Interviewer: Which surface does the binder cover? Our target is an Arm DNA-binding domain-containing protein from Sphingomonadaceae.

Target: MVLTDTAIRNAKPADKPYKVTDSQGLYLLVNPRGSKLWRIKYRIDGVERKLSLGAYPEITLAEARAARDVKRRSKGTPDRRRRGTPFSDNMMLVC

Starting nanobody, numbered sequentially: QVQLQESGGGLVQPGGSLRLSCAASGTGSISPSVGWYRQAPGKERELVASIINNRLKLYAESVEGRFTISRDNVKNTLYLQMNSLKPEDTAMYYCRDFFSRSWGQGTQVTVSS

Modelled complex:
Amino acid sequence: MVLTDTAIRNAKPADKPYKVTDSQGLYLLVNPRGSKLWRIKYRIDGVERKLSLGAYPEITLAEARAARDVKRRSKGTPDRRRRGTPFSDNMMLVC
Amino acid sequence: QVQLQESGGGLVQPGGSLRLSCAASGTGSISPSVGWYRQAPGKERELVASIINNRLKLYAESVEGRFTISRDNVKNTLYLQMNSLKPEDTAMYYCRDFFSRSWGQGTQVTVSS
């Protein structure tokens, strides 16, 4: 299930940090003190990595999703040296 | 097509600072969505920091709080301020314009005693 703004606003702090997942690596980290931080996870060579964006609501759900989409299209793989698949990146539309 | 040239790399001790620059030239302005990547020997090129739509800044978790991305639209230049440098930050650093998909030639950053 993907997130909605209502679901995010209603996410209550708990004793420990927890994640509320959207899709395609985007999630919101809800901290015990009430902050809600956007993160994007992805993999390079089987290793999971994380990107920090900023806090909800200053960074909206739509903006967080746009950043996820930019990351997905902006892979750092050297394309000239890879066998088979020629591209390290996809065309990115700037909106 | 924009052309990119990185500069500002060098040899620095752990805990030191460097400021990287990425000057853009050619027939257009650097796009609203740009970023810095790095590549250590034997590893894939990874995103370090980016600006999306002239507003949203993303940072790799490993550099958050230590690195700051910024841009000067008048000079058509992208910057990366790198503080509290660690040996793990040693890599070739590249800037990229996400619209044109242009890469620069890279600037080497080496952090060692």

Designer: It covers a target strand around Ser52 and a neighbouring helix bearing Glu63, Ala67 and Val70. All structures and outcomes here come from prediction, not measurement.

Interviewer: How does the binder fare with p.Leu58Ser/p.Tyr59Phe, in CDR2?

Designer: It is a poorer predicted binder, with no reliable placement. Leu58 rests against target Leu53 and Ala67, while Tyr59 hydrogen-bonds to target Ser52, backbone to backbone. Phenylalanine could keep that bond, so I suspect small, polar serine.

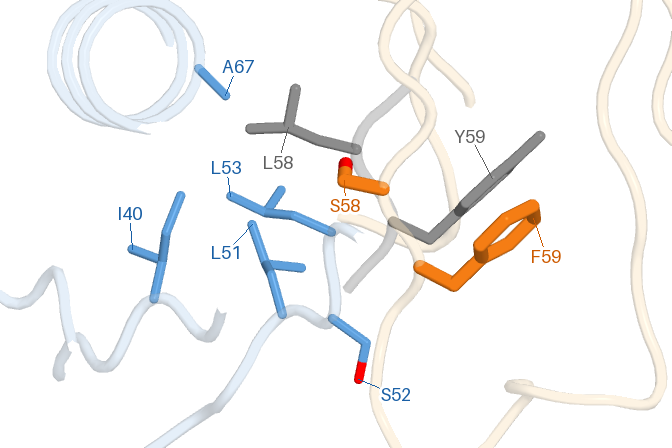
Edits p.Leu58Ser/p.Tyr59Phe near target Ser52, Leu53 and Ala67, with old side chains gray, new ones orange and target residues blue. Each close-up shows one of several predicted models, with close polar atoms joined by dashes; only those that persist from model to model count as bonds in the text.

Interviewer: And p.Asn53Arg/p.Tyr59Asp, in the same loop?

Designer: The predicted effect is positive, making this the working design. Arg53 reaches target Cys95, where asparagine had no steady partner, and Asp59 keeps the backbone bond. Binder Leu58 gains target Ile40 and Leu51, though binder Leu56 loses target Ala67. Either edit could be responsible.

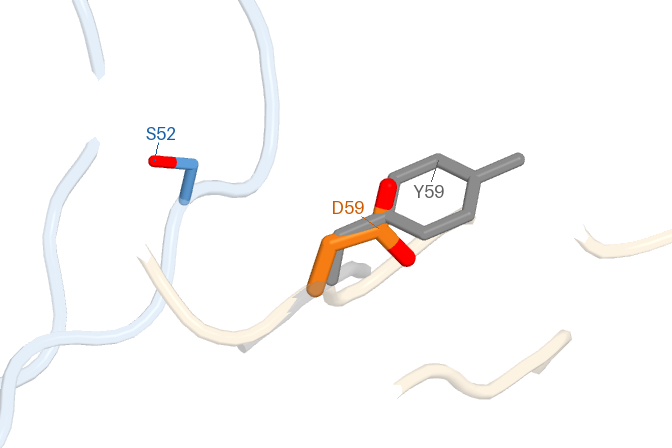
Edit p.Tyr59Asp beside target Ser52.

Interviewer: What about p.Leu56Ile/p.Lys57Leu?

Designer: This candidate is expected to reduce affinity sharply, and its position becomes uncertain. Leu56 lies against target Ile59 and Glu63; Lys57 only grazes the strand. Isoleucine's earlier branching may fit badly, or losing lysine may matter.

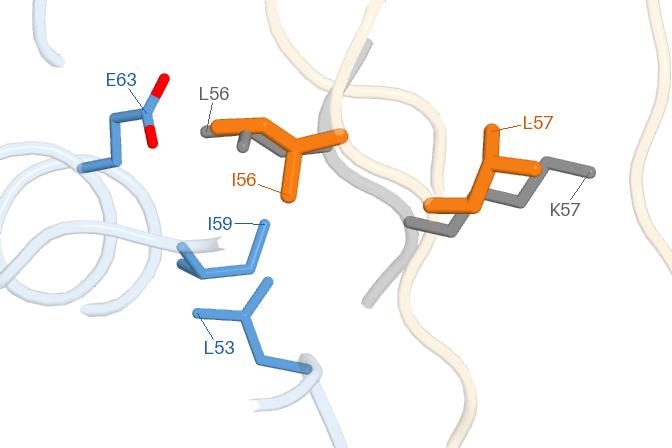
Edits p.Leu56Ile/p.Lys57Leu overlaid on the earlier pose, near target Leu53, Ile59 and Glu63.

Interviewer: Then p.Leu56Phe/p.Arg101Lys?

Designer: A much poorer predicted binder, without a dependable pose. Arg101, in CDR3, has no steady partner and lysine keeps its charge, so the likelier trouble is a rigid ring replacing leucine beside target Ile59.

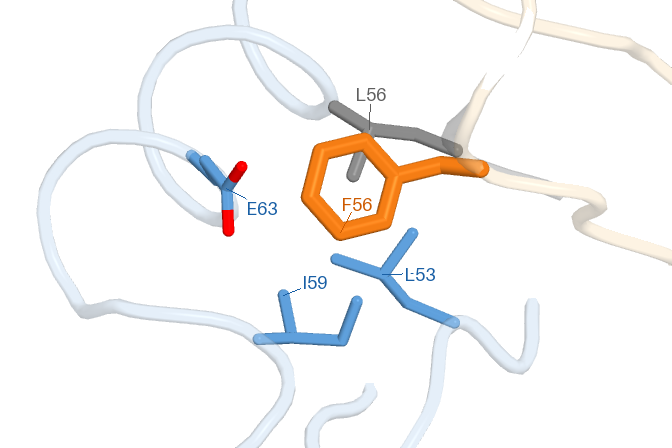
Edit p.Leu56Phe overlaid on the earlier pose, near target Leu53, Ile59 and Glu63.

Interviewer: What does p.Ser33Ala/p.Arg96Tyr do?

Designer: Its predicted effect is negative, and the binder docks differently. In CDR1, Ala33 brushes target Val70, where serine had no steady contact. In CDR3, Tyr96 trades arginine's faint contacts with target Ser74 and Pro78 for one with Arg73. Neither offers much grip.

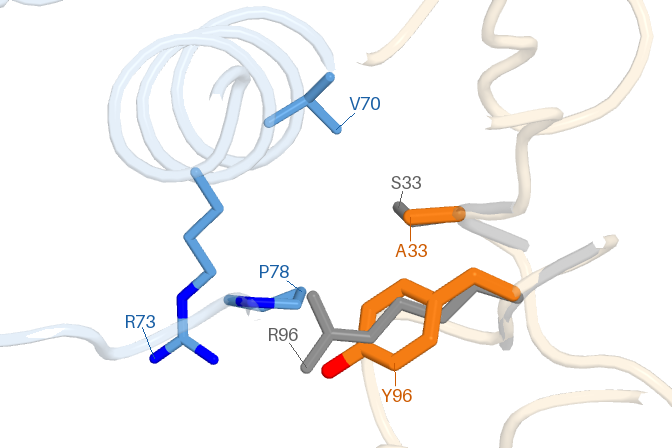
Edits p.Ser33Ala/p.Arg96Tyr near target Val70, Arg73 and Pro78, with the old binder overlaid on the new pose.

Interviewer: How about p.Leu56Arg/p.Phe99Val?

Designer: Predicted affinity drops steeply, and no clear pose emerges. Arginine might pair with target Glu63, but it replaces leucine's hydrophobic contact with target Ile59. Phe99, in CDR3, has no steady partner here, though it could shape its loop.

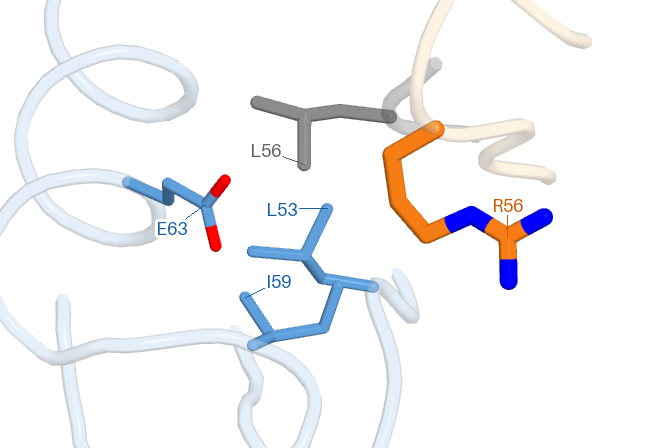
Edit p.Leu56Arg overlaid on the earlier pose, near target Leu53, Ile59 and Glu63.

Interviewer: And p.Ile52Val/p.Phe98Ala, in CDR2 and CDR3?

Designer: They are expected to reduce affinity. Both original side chains cover target Val70. In a shifted pose, Val52 keeps that contact but swaps target Ala67 for Leu93, while Ala98 meets target Cys95 instead. Smaller side chains probably leave the helix less well covered.

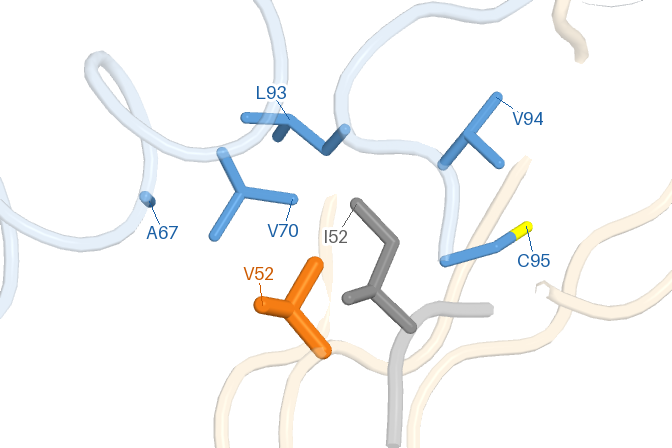
Edit p.Ile52Val near target Ala67, Val70 and Leu93.

Interviewer: What happens with p.Phe99Asn/p.Arg101Glu?

Designer: The predicted effect is strongly negative, with no trustworthy placement. CDR3 loses a ring and has a charge reversed, but neither original residue holds the target steadily, so contacts don't explain it.

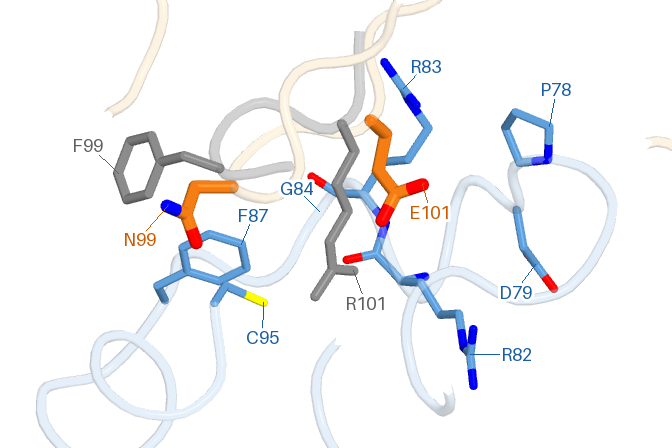
Edits p.Phe99Asn/p.Arg101Glu overlaid on the earlier pose, near target Asp79, Arg82, Arg83 and Phe87.

Interviewer: And p.Arg53Phe/p.Leu56Asn?

Designer: That makes a far poorer predicted binder, whose pose is unresolved. It replaces the residues touching target Cys95, Ile59 and Glu63. Every replacement of Leu56 so far has fared badly, suggesting its shape and hydrophobicity matter, though each had a companion edit.

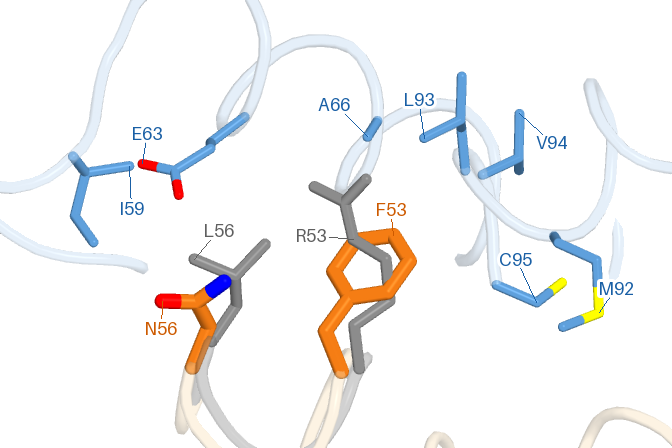
Edits p.Arg53Phe/p.Leu56Asn overlaid on the earlier pose, near target Ile59, Glu63 and Cys95.

Interviewer: What of p.Leu58Trp/p.Phe99Thr?

Designer: Expected affinity falls heavily, and the binder finds no convincing position. Leu58 nestles among target Ile40, Leu51 and Leu53, where tryptophan may be too bulky. Losing Phe99 could also contribute.

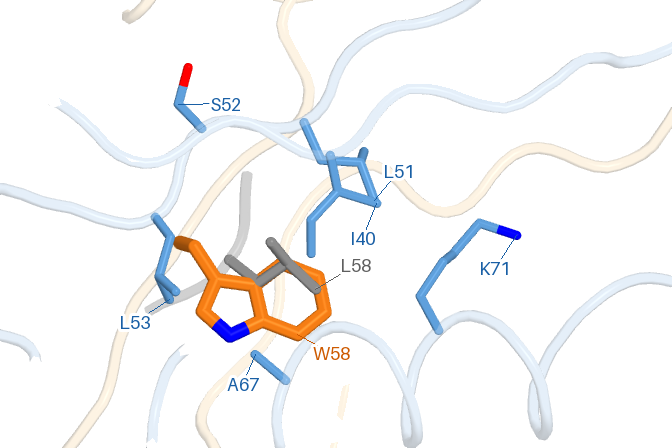
Edit p.Leu58Trp overlaid on the earlier pose, near target Ile40, Leu51 and Leu53.

Interviewer: How does p.Asp59Ser/p.Arg101Ser compare?

Designer: The predicted effect is neutral, so the working design stays. Despite a shifted pose, Ser59 keeps the backbone bond to target Ser52, and position 101 still lacks a steady partner. Neither original charge appears essential.

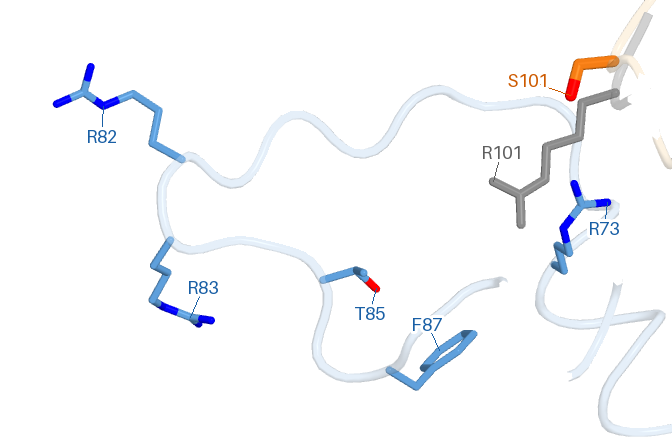
Edit p.Arg101Ser near target Arg73, Arg82 and Arg83.

Interviewer: And p.Leu58Tyr/p.Asp59Thr?

Designer: This candidate is a much poorer predicted binder and cannot be placed reliably. Tyrosine brings a large, polar-tipped ring to leucine's hydrophobic patch, which might also disturb the adjacent backbone bond to target Ser52. Threonine's share is unclear.

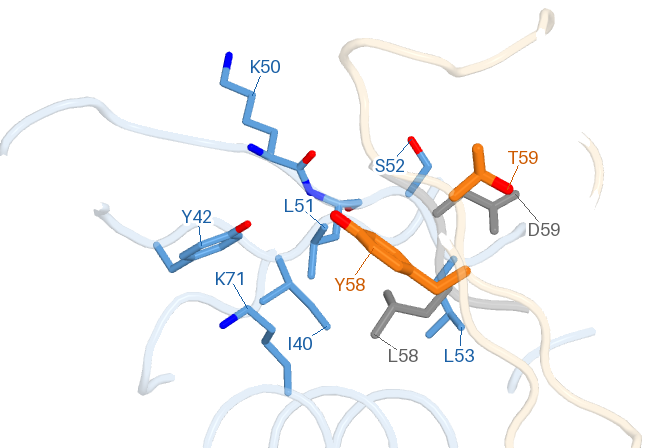
Edits p.Leu58Tyr/p.Asp59Thr overlaid on the earlier pose, near target Ile40, Leu51, Ser52 and Leu53.

Interviewer: What about p.Ile52His/p.Phe99Tyr?

Designer: They are expected to reduce affinity greatly, leaving the pose in doubt. Polar histidine probably suits target Ala67 and Val70 less than isoleucine does. Still, even tyrosine's added hydroxyl at 99 cannot be assumed harmless.

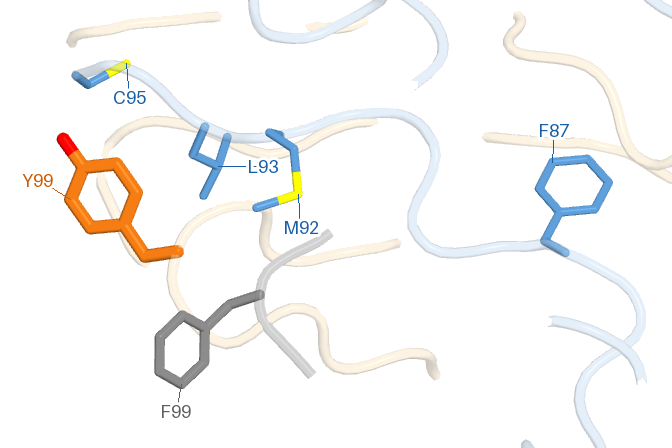
Edit p.Phe99Tyr near target Phe87, Met92 and Leu93.

Interviewer: Then p.Arg55Phe/p.Asp59Ala?

Designer: The predicted effect is very negative, with no settled pose. In CDR2, Arg55 forms a salt bridge with target Glu63 and a hydrogen bond to target Glu58's backbone. Phenylalanine's side chain can do neither, whereas alanine could in principle keep the bond at 59.

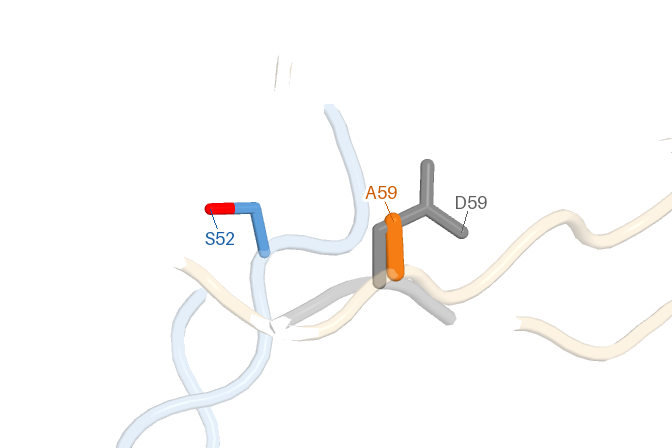
Edit p.Asp59Ala beside target Ser52.

Interviewer: And p.Ser33Asn/p.Ser102Arg?

Designer: This pair is expected to enhance affinity greatly and becomes the working design. Neither serine had a steady partner; Asn33 now meets target Val70, while Arg102, in CDR3, still has none. As the pose shifts, binder Arg53 gains target Ala66, and binder Phe98 gains target Ser74 and a backbone bond with Lys75, although binder Leu56 leaves target Ile59. Fuller coverage of the helix may explain it, but neither edit is isolated.

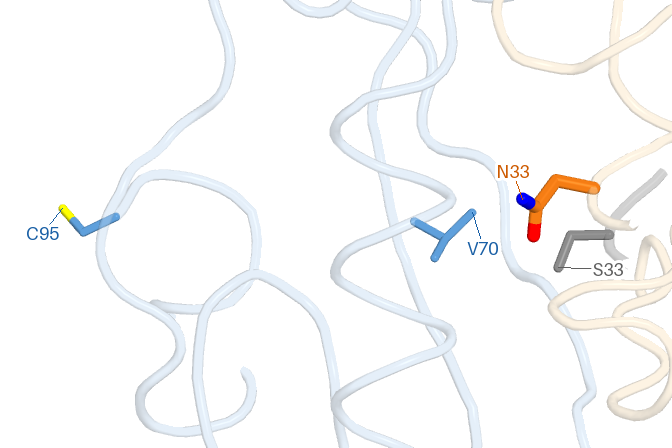
Edit p.Ser33Asn near target Val70 and Cys95.

Interviewer: What does p.Arg55Ile/p.Leu58Tyr do?

Designer: It gives a far poorer predicted binder, lacking a credible pose. Isoleucine cannot form the salt bridge with target Glu63, and tyrosine may crowd leucine's place among target Ile40, Leu51, Leu53 and Lys71.

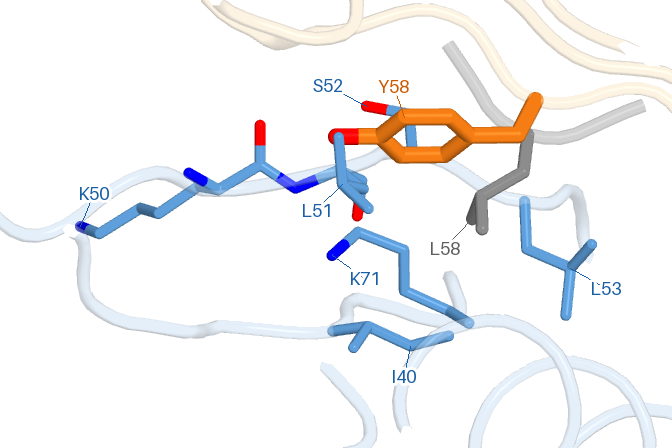
Edit p.Leu58Tyr overlaid on the earlier pose, near target Ile40, Leu51, Leu53 and Lys71.

Interviewer: Which design comes out best?

Designer: The one carrying p.Ser33Asn/p.Asn53Arg/p.Tyr59Asp/p.Ser102Arg. It is a far better predicted binder than the start, with a moderately confident interface.

Final sequence: QVQLQESGGGLVQPGGSLRLSCAASGTGSISPNVGWYRQAPGKERELVASIIRNRLKLDAESVEGRFTISRDNVKNTLYLQMNSLKPEDTAMYYCRDFFSRRWGQGTQVTVSS

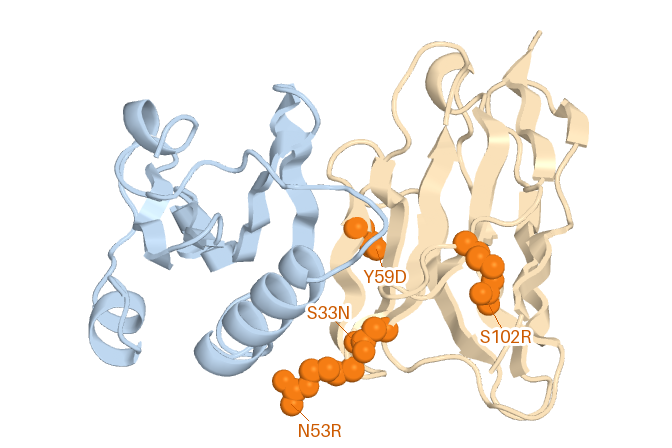
The final complex, with target pale blue, binder pale orange and changed side chains as orange spheres.

Interviewer: So what does this target want?

Designer: Along the strand, the predictions favor binder Leu58 in the hydrophobic patch and backbone bonds from binder positions 59 and 61 to target Ser52 and Lys50. Aspartate or serine can serve at 59. Framework glutamates 46, 61 and 64 pair with target Arg49 and Arg39.

On the helix, they favor positively charged Arg55 and hydrophobic Leu56 beside target Glu63, with Arg53 against target Ala66. Binder Asn33, Ile52, Phe98 and Phe99 together cover target Val70.

They disfavor aromatic or small polar residues at 58, losing the charge at 55, shrinking 52 and 98 together, and replacing Leu56 or Phe99. Because the edits all came in pairs, each single-position preference remains an inference.